The target is the endolytic peptidoglycan transglycosylase RlpA from Elioraea, possibly a single domain of it.

Target sequence: MPARMSRRLMVAAMAVSCAVPTAPAWPETGEASWVARSLRGRRMASGAPYDPRALTAAHRTLPLGSKVRVTRVDTGRSVIVTVTDRGPWADGRVIDVSEAAADALGFRGRGTAPVRLSLP

Starting minibinder sequence: MSIEEAIRIYDLLTEIMKILYRLAKESGGNSKIIKRLIRRLDELQHAIRYFLIYKDDEEEEEQ

Structure prediction before any mutation:
Amino acid sequence: MPARMSRRLMVAAMAVSCAVPTAPAWPETGEASWVARSLRGRRMASGAPYDPRALTAAHRTLPLGSKVRVTRVDTGRSVIVTVTDRGPWADGRVIDVSEAAADALGFRGRGTAPVRLSLP
Amino acid sequence: MSIEEAIRIYDLLTEIMKILYRLAKESGGNSKIIKRLIRRLDELQHAIRYFLIYKDDEEEEEQ
Repeated sequence: MPARMSRRLMVAAMAVSCAVPTAPAWPETGEASWVARSLRGRRMASGAPYDPRALTAAHRTLPLGSKVRVTRVDTGRSVIVTVTDRGPWADGRVIDVSEAAADALGFRGRGTAPVRLSLP
Repeated sequence: MSIEEAIRIYDLLTEIMKILYRLAKESGGNSKIIKRLIRRLDELQHAIRYFLIYKDDEEEEEQ
């Protein structure tokens, strides 16, 4: 039954590939929004209180504590943020950044911006 | 609506969407109805965030 052994070996190789932790399909694109400063002190998924002056973000799946580069696709401005929280939950929304990050990206006044997420 | 009321609504919407997101994933794919509900709640939460931003900006201008 050599064909079955070869198929099982190929499946094992595919399983090893699938077991390697990878970021979501990179680069990830979608809409970014930001967290109002009135929400200061709310406990994030990391356990830390939200600090609007820190460069932080919420993401659905990236490991807490990981760094991600957020680039506005319309201006090319970028910032590196630390993932500290979960969300946003709607399709098409990829990240919620801190107020400081929204300022650095120049979209605080707009409320949202199109962004691309990449490795720092 | 007060700032405190808006924050409470924001938090409630977040918790509801987290539950719905988990339910959609546990149902073995994606319920289109659950995803539609999440989108509508997200739209409402977006409006709450704009209200909070507007109030933050008002307080800044008064100082």

Every structure and outcome here is a computed prediction, and none is a measurement.

According to the structural model, p.Arg49His/p.Asp56Glu, both in the binder's second helix, greatly increases binding over the starting design. Arg49 hydrogen-bonds to target Ser33 and the Trp34 backbone; His49 instead bonds to the backbone of Trp34 and Ala36 and packs against both. Asp56 bonds only to target Ser38, whereas the longer Glu56 also reaches the backbone of Arg37 and Ser38 and lies along Ala36 to Ser38. Backbone NH groups suit a carboxylate, which may offset the nearby negative charge of target Glu99. Binder Tyr50 loses its contacts, and the credit cannot be divided, but this pair becomes the running best.

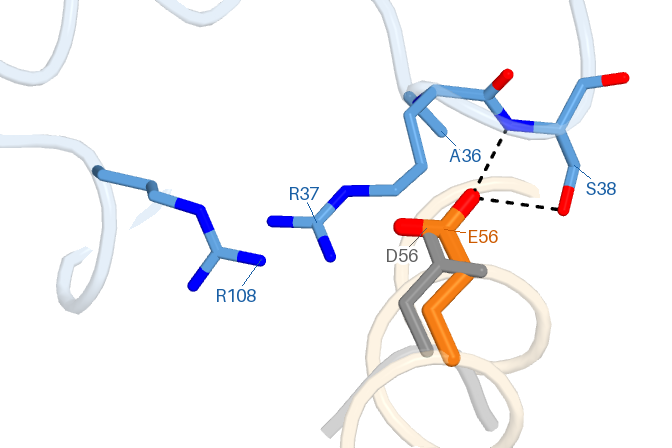
The p.Asp56Glu site with target Ala36, Arg37, Ser38 and Arg108, showing the old side chain in gray, the new in orange and target residues in blue. Dashes in these pictures mark polar contacts in a single prediction; only those that persist from model to model count as bonds in the text.

With p.Met17Pro/p.Lys18Glu, predicted affinity declines sharply from the running best. Both first-helix positions pack against target Trp89 before and after, so the contacts do not explain the loss. Proline lacks the amide hydrogen a helix needs, and distortion of the helix is a reasonable suspect.

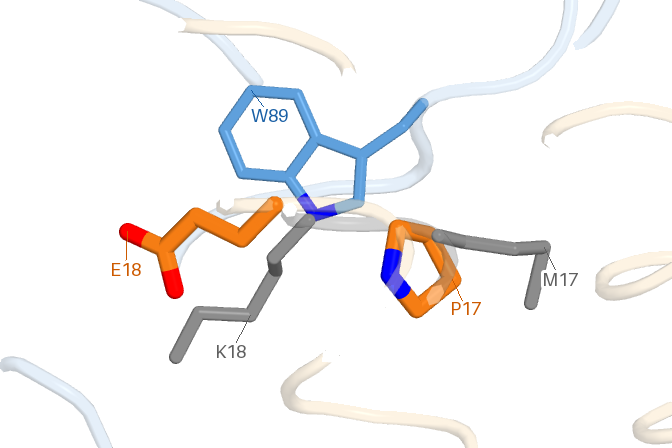
The p.Met17Pro/p.Lys18Glu sites beside target Trp89.

For the p.Tyr21Lys/p.Asp57Glu/p.Glu60Lys variant, binding probably deteriorates a great deal. No reliable pose emerges, so we can only consider what is replaced. Binder Tyr21 packs on target Arg60 and Trp89, while Asp57 and Glu60, late in the second helix, form salt bridges with target Arg108 and Arg37. Losing the ring or reversing the charge at 60 could each be costly.

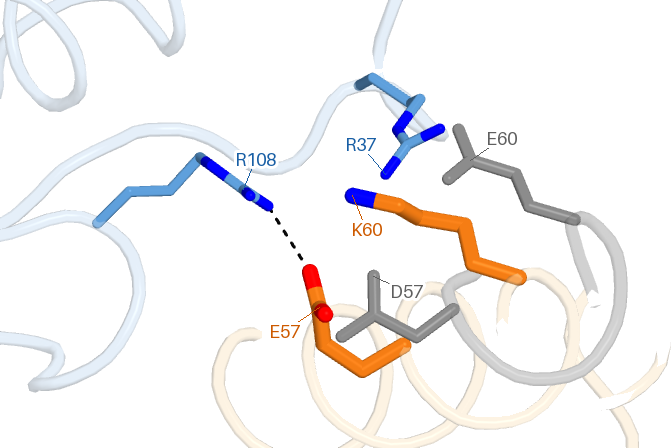
The p.Asp57Glu and p.Glu60Lys sites with target Arg37 and Arg108.

The modeled complex suggests that p.Thr14Lys/p.His49Trp tightens binding. In the first helix, Thr14 only grazes target Trp89, but lysine has the length and charge to pair with target Asp85. Trp49 keeps the backbone bond to target Trp34 and packs on Trp34 and Gly111, giving up Ala36, which binder Ile53 now touches. Although the bridge from binder Asp57 to target Arg108 lapses, both mutations carry forward.

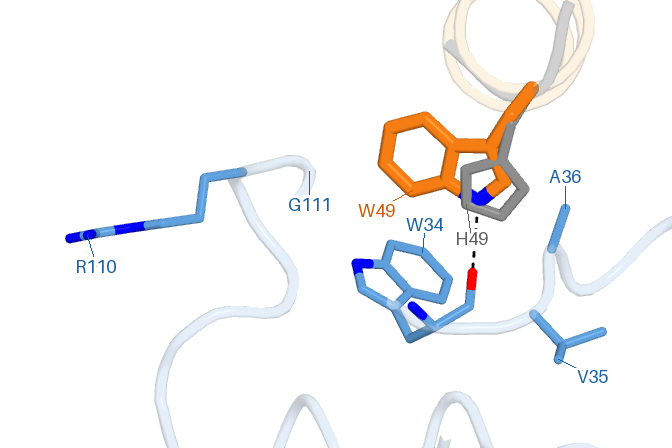
The p.His49Trp site with target Trp34, Val35, Ala36, Arg110 and Gly111.

Following p.Asp42Asn/p.Trp49His, the complex is predicted to show severely impaired binding. Binder Asp42, in the second helix, packs on target Ala90 and forms a salt bridge with Arg93; neutral asparagine keeps only Ala90. His49 recovers the backbone bond to target Ala36 but does not pack, and binder Ile38 comes away from target Trp89 and Ala90. The lost charge pair plausibly contributes.

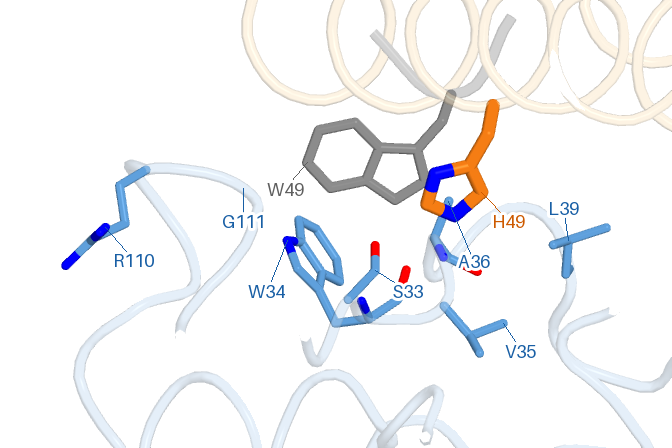
The p.Trp49His site with target Ser33 to Ala36, Leu39, Arg110 and Gly111.

When the binder takes p.Arg8Glu/p.Gly28Pro/p.Asp42Asn, its predicted affinity falls. Binder positions 8, in the first helix, and 28, in a loop, make no lasting target contact in either form. Asn42 hydrogen-bonds to target Arg93, probably a weaker substitute for the salt bridge, though proline could also strain a loop that had a flexible glycine.

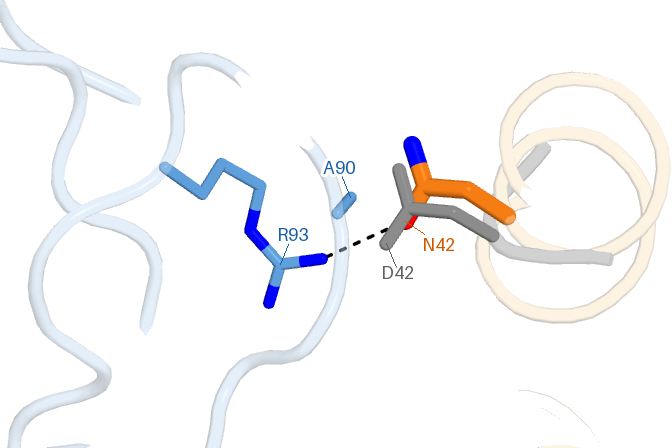
The p.Asp42Asn site with target Ala90 and Arg93.

According to the model, p.Ile38Met/p.Ile53Val/p.Glu60Lys decreases binding. Each second-helix mutation gives something up. Met38 scarcely reaches the target where isoleucine sat against Trp89 and Ala90, and the shorter Val53 keeps target Trp34 but loses Ala36. Lys60 turns a salt bridge with target Arg37 into a meeting of positive charges, the most obvious liability.

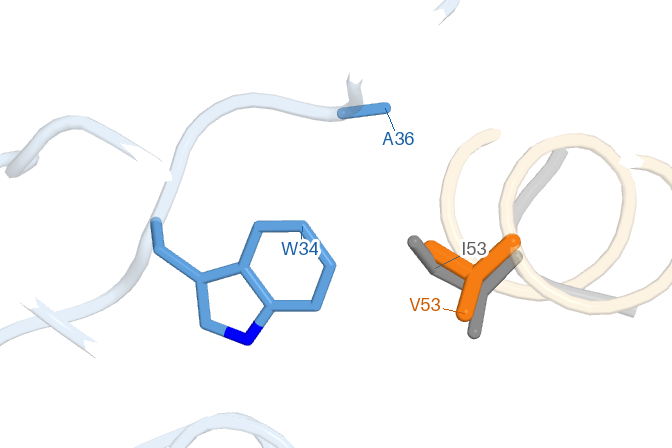
The p.Ile53Val site with target Trp34 and Ala36.

For p.Ile3Tyr/p.Lys14Gln, the affinity prediction is a decline from the running best. Near the start of the first helix, Tyr3 packs on target Ser38, which isoleucine only brushed. Uncharged Gln14, however, loses the salt bridge to target Asp85 and merely skims Arg86 and Trp89. The charge pair appears to be worth more than the added packing.

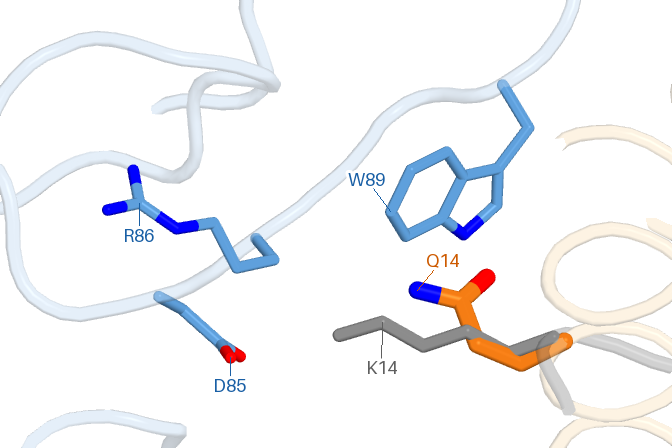
The p.Lys14Gln site with target Asp85, Arg86 and Trp89.

In the p.Ile7Glu/p.Asp42Glu variant, binding probably deteriorates severely. The pose is too uncertain to read new contacts from. Binder Ile7, in the first helix, had rested on target Ser38, Leu39 and Arg42, and a carboxylate would be a poor partner for that leucine. Glu42 preserves the charge but may be too long for the site by target Ala90 and Arg93.

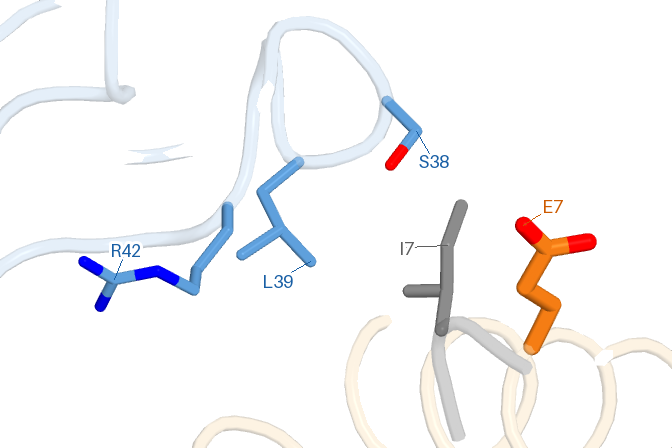
The p.Ile7Glu site with target Ser38, Leu39 and Arg42.

The modeled complex suggests that p.Lys35Arg/p.Trp49His/p.Ile53Val binds more tightly than the running best. Lys35, in the second helix, hardly meets target Asp91, whereas arginine's broad guanidinium forms a salt bridge with it. His49 trades target Gly111 for packing along Trp34, Val35 and Ala36, with backbone bonds to Trp34 and Ala36. Val53 keeps only target Trp34, and binder Asp57 regains target Arg108. The mutations at 49 and 53 each appeared in an earlier losing step, so their company evidently matters. All three carry forward.

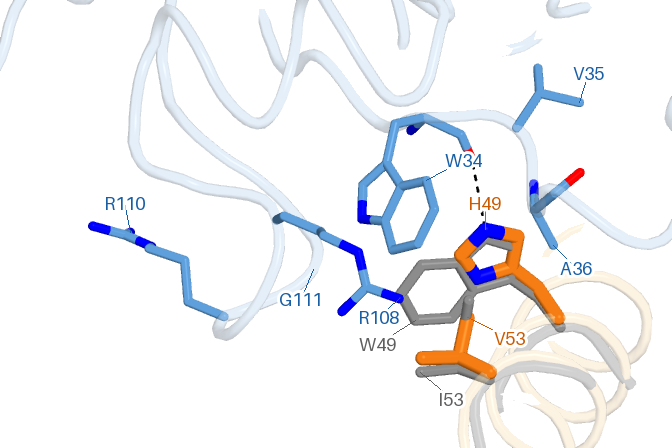
The p.Trp49His and p.Ile53Val sites with target Trp34 to Ala36, Arg108, Arg110 and Gly111.

Following p.Tyr21Arg/p.Ile38Phe, modeled binding is badly impaired. Both new side chains still touch target Trp89, but Arg21 loses target Arg60, whose charge it shares, and the bulkier Phe38 loses target Ala90. Binder Lys18 also leaves Trp89, suggesting a disturbed fit around this target loop.

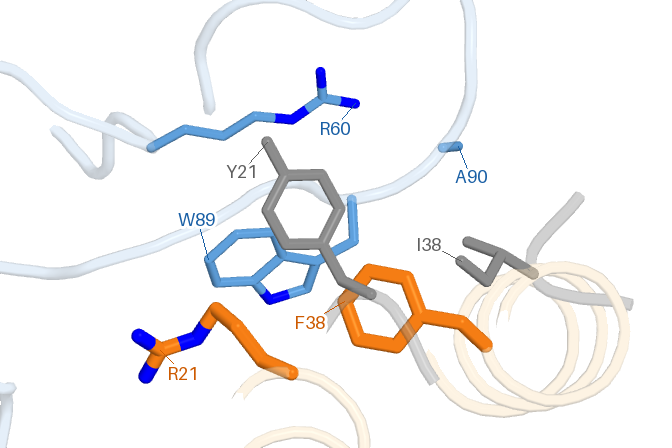
The p.Tyr21Arg/p.Ile38Phe sites with target Arg60, Trp89 and Ala90.

With p.Asp42Asn/p.His46Met, predicted affinity holds roughly steady. Asn42 again exchanges the salt bridge to target Arg93 for a hydrogen bond. One helical turn away, Met46 packs on that arginine, which histidine only grazed, and binder Gln45 gains a hydrogen bond to it. These additions may compensate for the missing charge. The running best stays as it is.

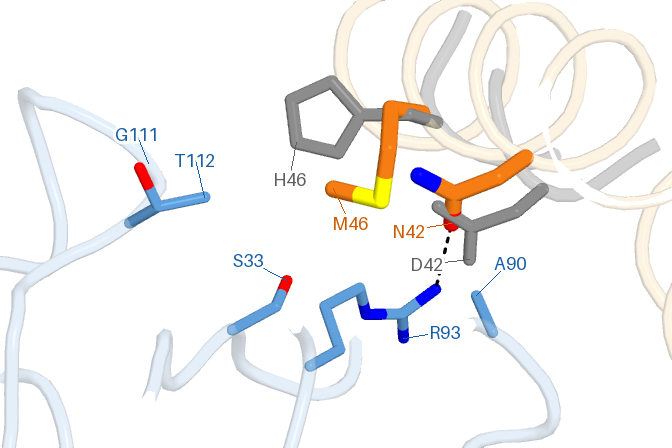
The p.Asp42Asn/p.His46Met sites with target Ser33, Ala90, Arg93, Gly111 and Thr112.

According to the structural model, p.Met17Glu/p.Arg39Asn greatly decreases binding. In the second helix, Arg39 had only a glancing contact with target Ala90, while Asn39 packs on target Asp91 and bonds to its side chain and backbone. Glu17 still touches target Trp89, but puts a charge where methionine offered a hydrophobic surface. Binder Lys14 and Lys18 lose target Asp85 and Trp89, respectively, which may outweigh the new bonds.

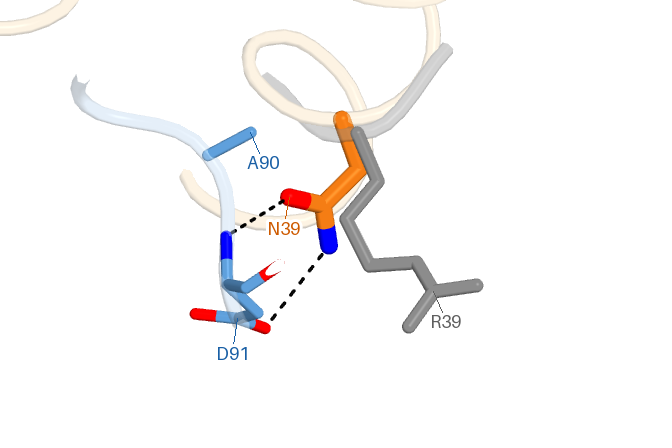
The p.Arg39Asn site with target Ala90 and Asp91.

The affinity predicted for p.Met17Glu/p.Asp42Asn is far below the running best. Glu17 now hydrogen-bonds to target Trp89, and Asn42 leaves target Arg93 for the Trp89 backbone. Binder Lys14 and Lys18 lose the same contacts as before, and Tyr21 loses target Arg60. The recurrence suggests that glutamate at 17 unsettles the first helix's seating.

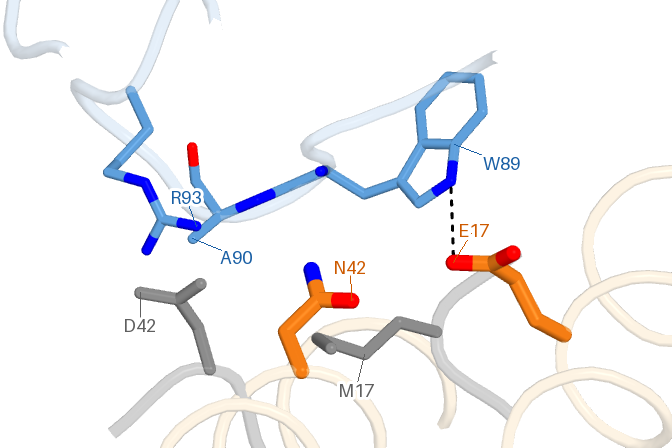
The p.Met17Glu/p.Asp42Asn sites with target Trp89, Ala90 and Arg93.

For the p.Lys18Phe/p.Asp42Tyr/p.Glu56Tyr variant, binding probably deteriorates sharply. Phe18 packs on target Trp89 as lysine did, and Tyr42 keeps target Ala90 and Arg93 without the salt bridge. Tyr56 forfeits glutamate's hydrogen bonds to target Arg37 and Ser38, and binder Glu60 loses its bridge to Arg37. Aromatic bulk seems a poor replacement for these well-placed carboxylates.

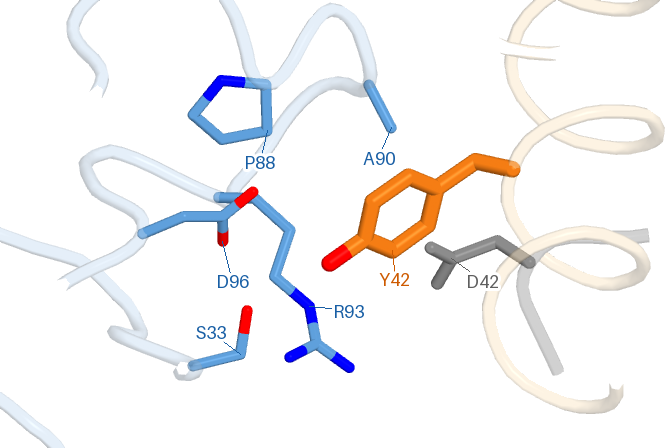
The p.Asp42Tyr site with target Ser33, Pro88, Ala90, Arg93 and Asp96.

The modeled complex suggests that p.Glu56Arg/p.Asp57Gly loosens binding. Arginine would relieve the repulsion from target Glu99, but cannot accept hydrogen bonds from backbone NH groups, and it only brushes target Ser38. Gly57 has no side chain to pair with target Arg108 and may also weaken the helix.

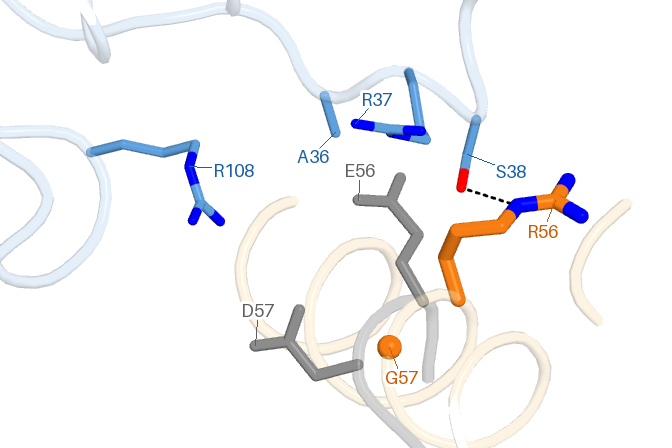
The p.Glu56Arg/p.Asp57Gly sites with target Ala36, Arg37, Ser38 and Arg108.

Following p.Lys14His/p.Tyr21Met, the predicted complex shows greatly impaired binding. The shorter, mostly neutral His14 loses target Asp85 and just grazes Arg43. Met21 keeps target Trp89 but not Arg60. Binder Ile7 and Lys18 lose packing too, as though the first helix has shifted.

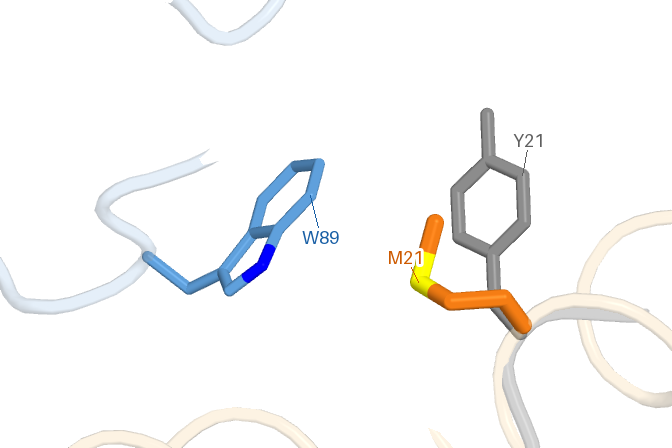
The p.Tyr21Met site beside target Trp89, with the old binder laid onto the new pose.

When the binder takes p.Tyr21Arg/p.Asp42Asn, its expected affinity falls steeply. Arg21 again misses target Arg60, and Asn42 sits on target Trp89 and Ala90, away from Arg93. Binder Met17 and Lys18 both leave Trp89. Tyrosine's flat ring may be what lets position 21 span an arginine and a tryptophan, although it is never replaced alone.

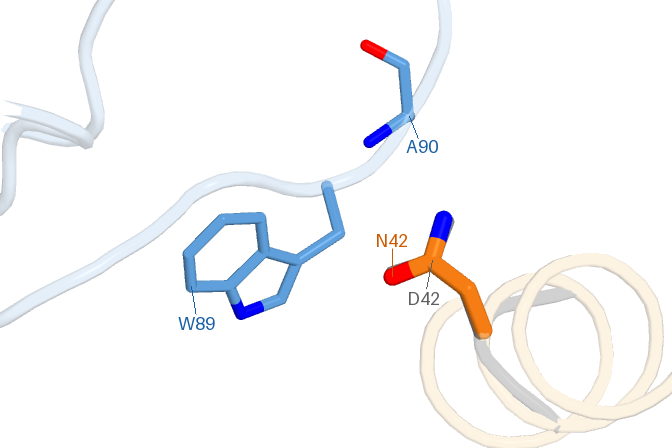
The p.Asp42Asn site with target Trp89 and Ala90, with the old binder laid onto the new pose.

According to the model, p.Ile38Phe/p.His46Glu greatly decreases binding. Glu46 gains a salt bridge with target Arg93, which histidine scarcely touched, while Phe38 again keeps target Trp89 and loses Ala90. Phenylalanine may be too large here, or Glu46 may compete with binder Asp42 for the same arginine; the contacts alone do not account for so large a drop.

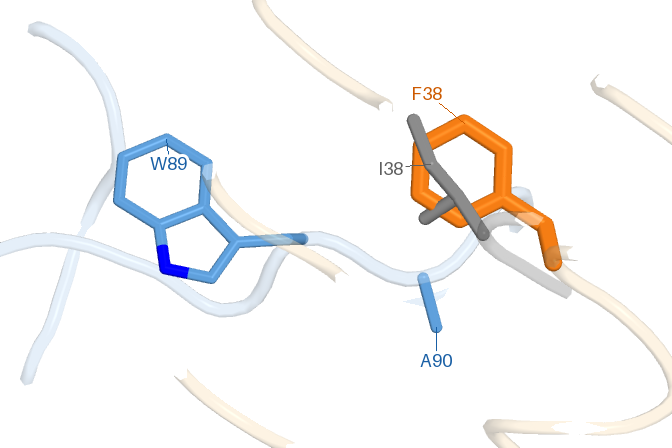
The p.Ile38Phe site with target Trp89 and Ala90.

The best design overall comes from the tenth step and carries p.Thr14Lys/p.Lys35Arg/p.Arg49His/p.Ile53Val/p.Asp56Glu relative to the start. It is predicted to bind far better than the starting design, with a confidently modeled interface.

Final sequence: MSIEEAIRIYDLLKEIMKILYRLAKESGGNSKIIRRLIRRLDELQHAIHYFLVYKEDEEEEEQ

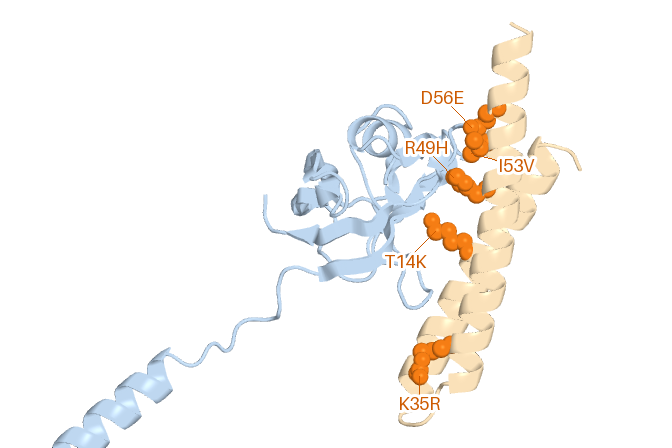
The final complex, with the target in pale blue, the binder in pale orange and side chains that differ from the start as orange spheres.

Since every step combines mutations, the preferences at single positions remain inferences. Around target Trp89 and Ala90, the predictions favor close packing from binder Met17, Lys18 and Ile38, with the ring of Tyr21 also reaching target Arg60. They favor matching the surrounding charges: binder Lys14 with target Asp85, Arg35 with target Asp91, and Asp42 with target Arg93. Asparagine at 42 breaks even only alongside Met46.

Along target Trp34 to Leu39, the predictions favor a ring at binder position 49 that can bond to the backbone, histidine in the best design, with hydrophobic Leu52 and Val53 beside it. Binder Glu56 supplies a carboxylate for the backbone of target Arg37 and Ser38. Binder Ile7 and Tyr10 cover target Leu39, while the acidic Asp11, Asp57 and Glu60 meet target Arg42, Arg108 and Arg37, respectively.

The predictions argue against putting proline at binder position 17, glutamate at 7 or 17, or positive charge at 21, 56 or 60. They also disfavor removing the charge at 14, replacing Ile38 with methionine or phenylalanine, and exchanging the carboxylates at 42 and 56 for tyrosine.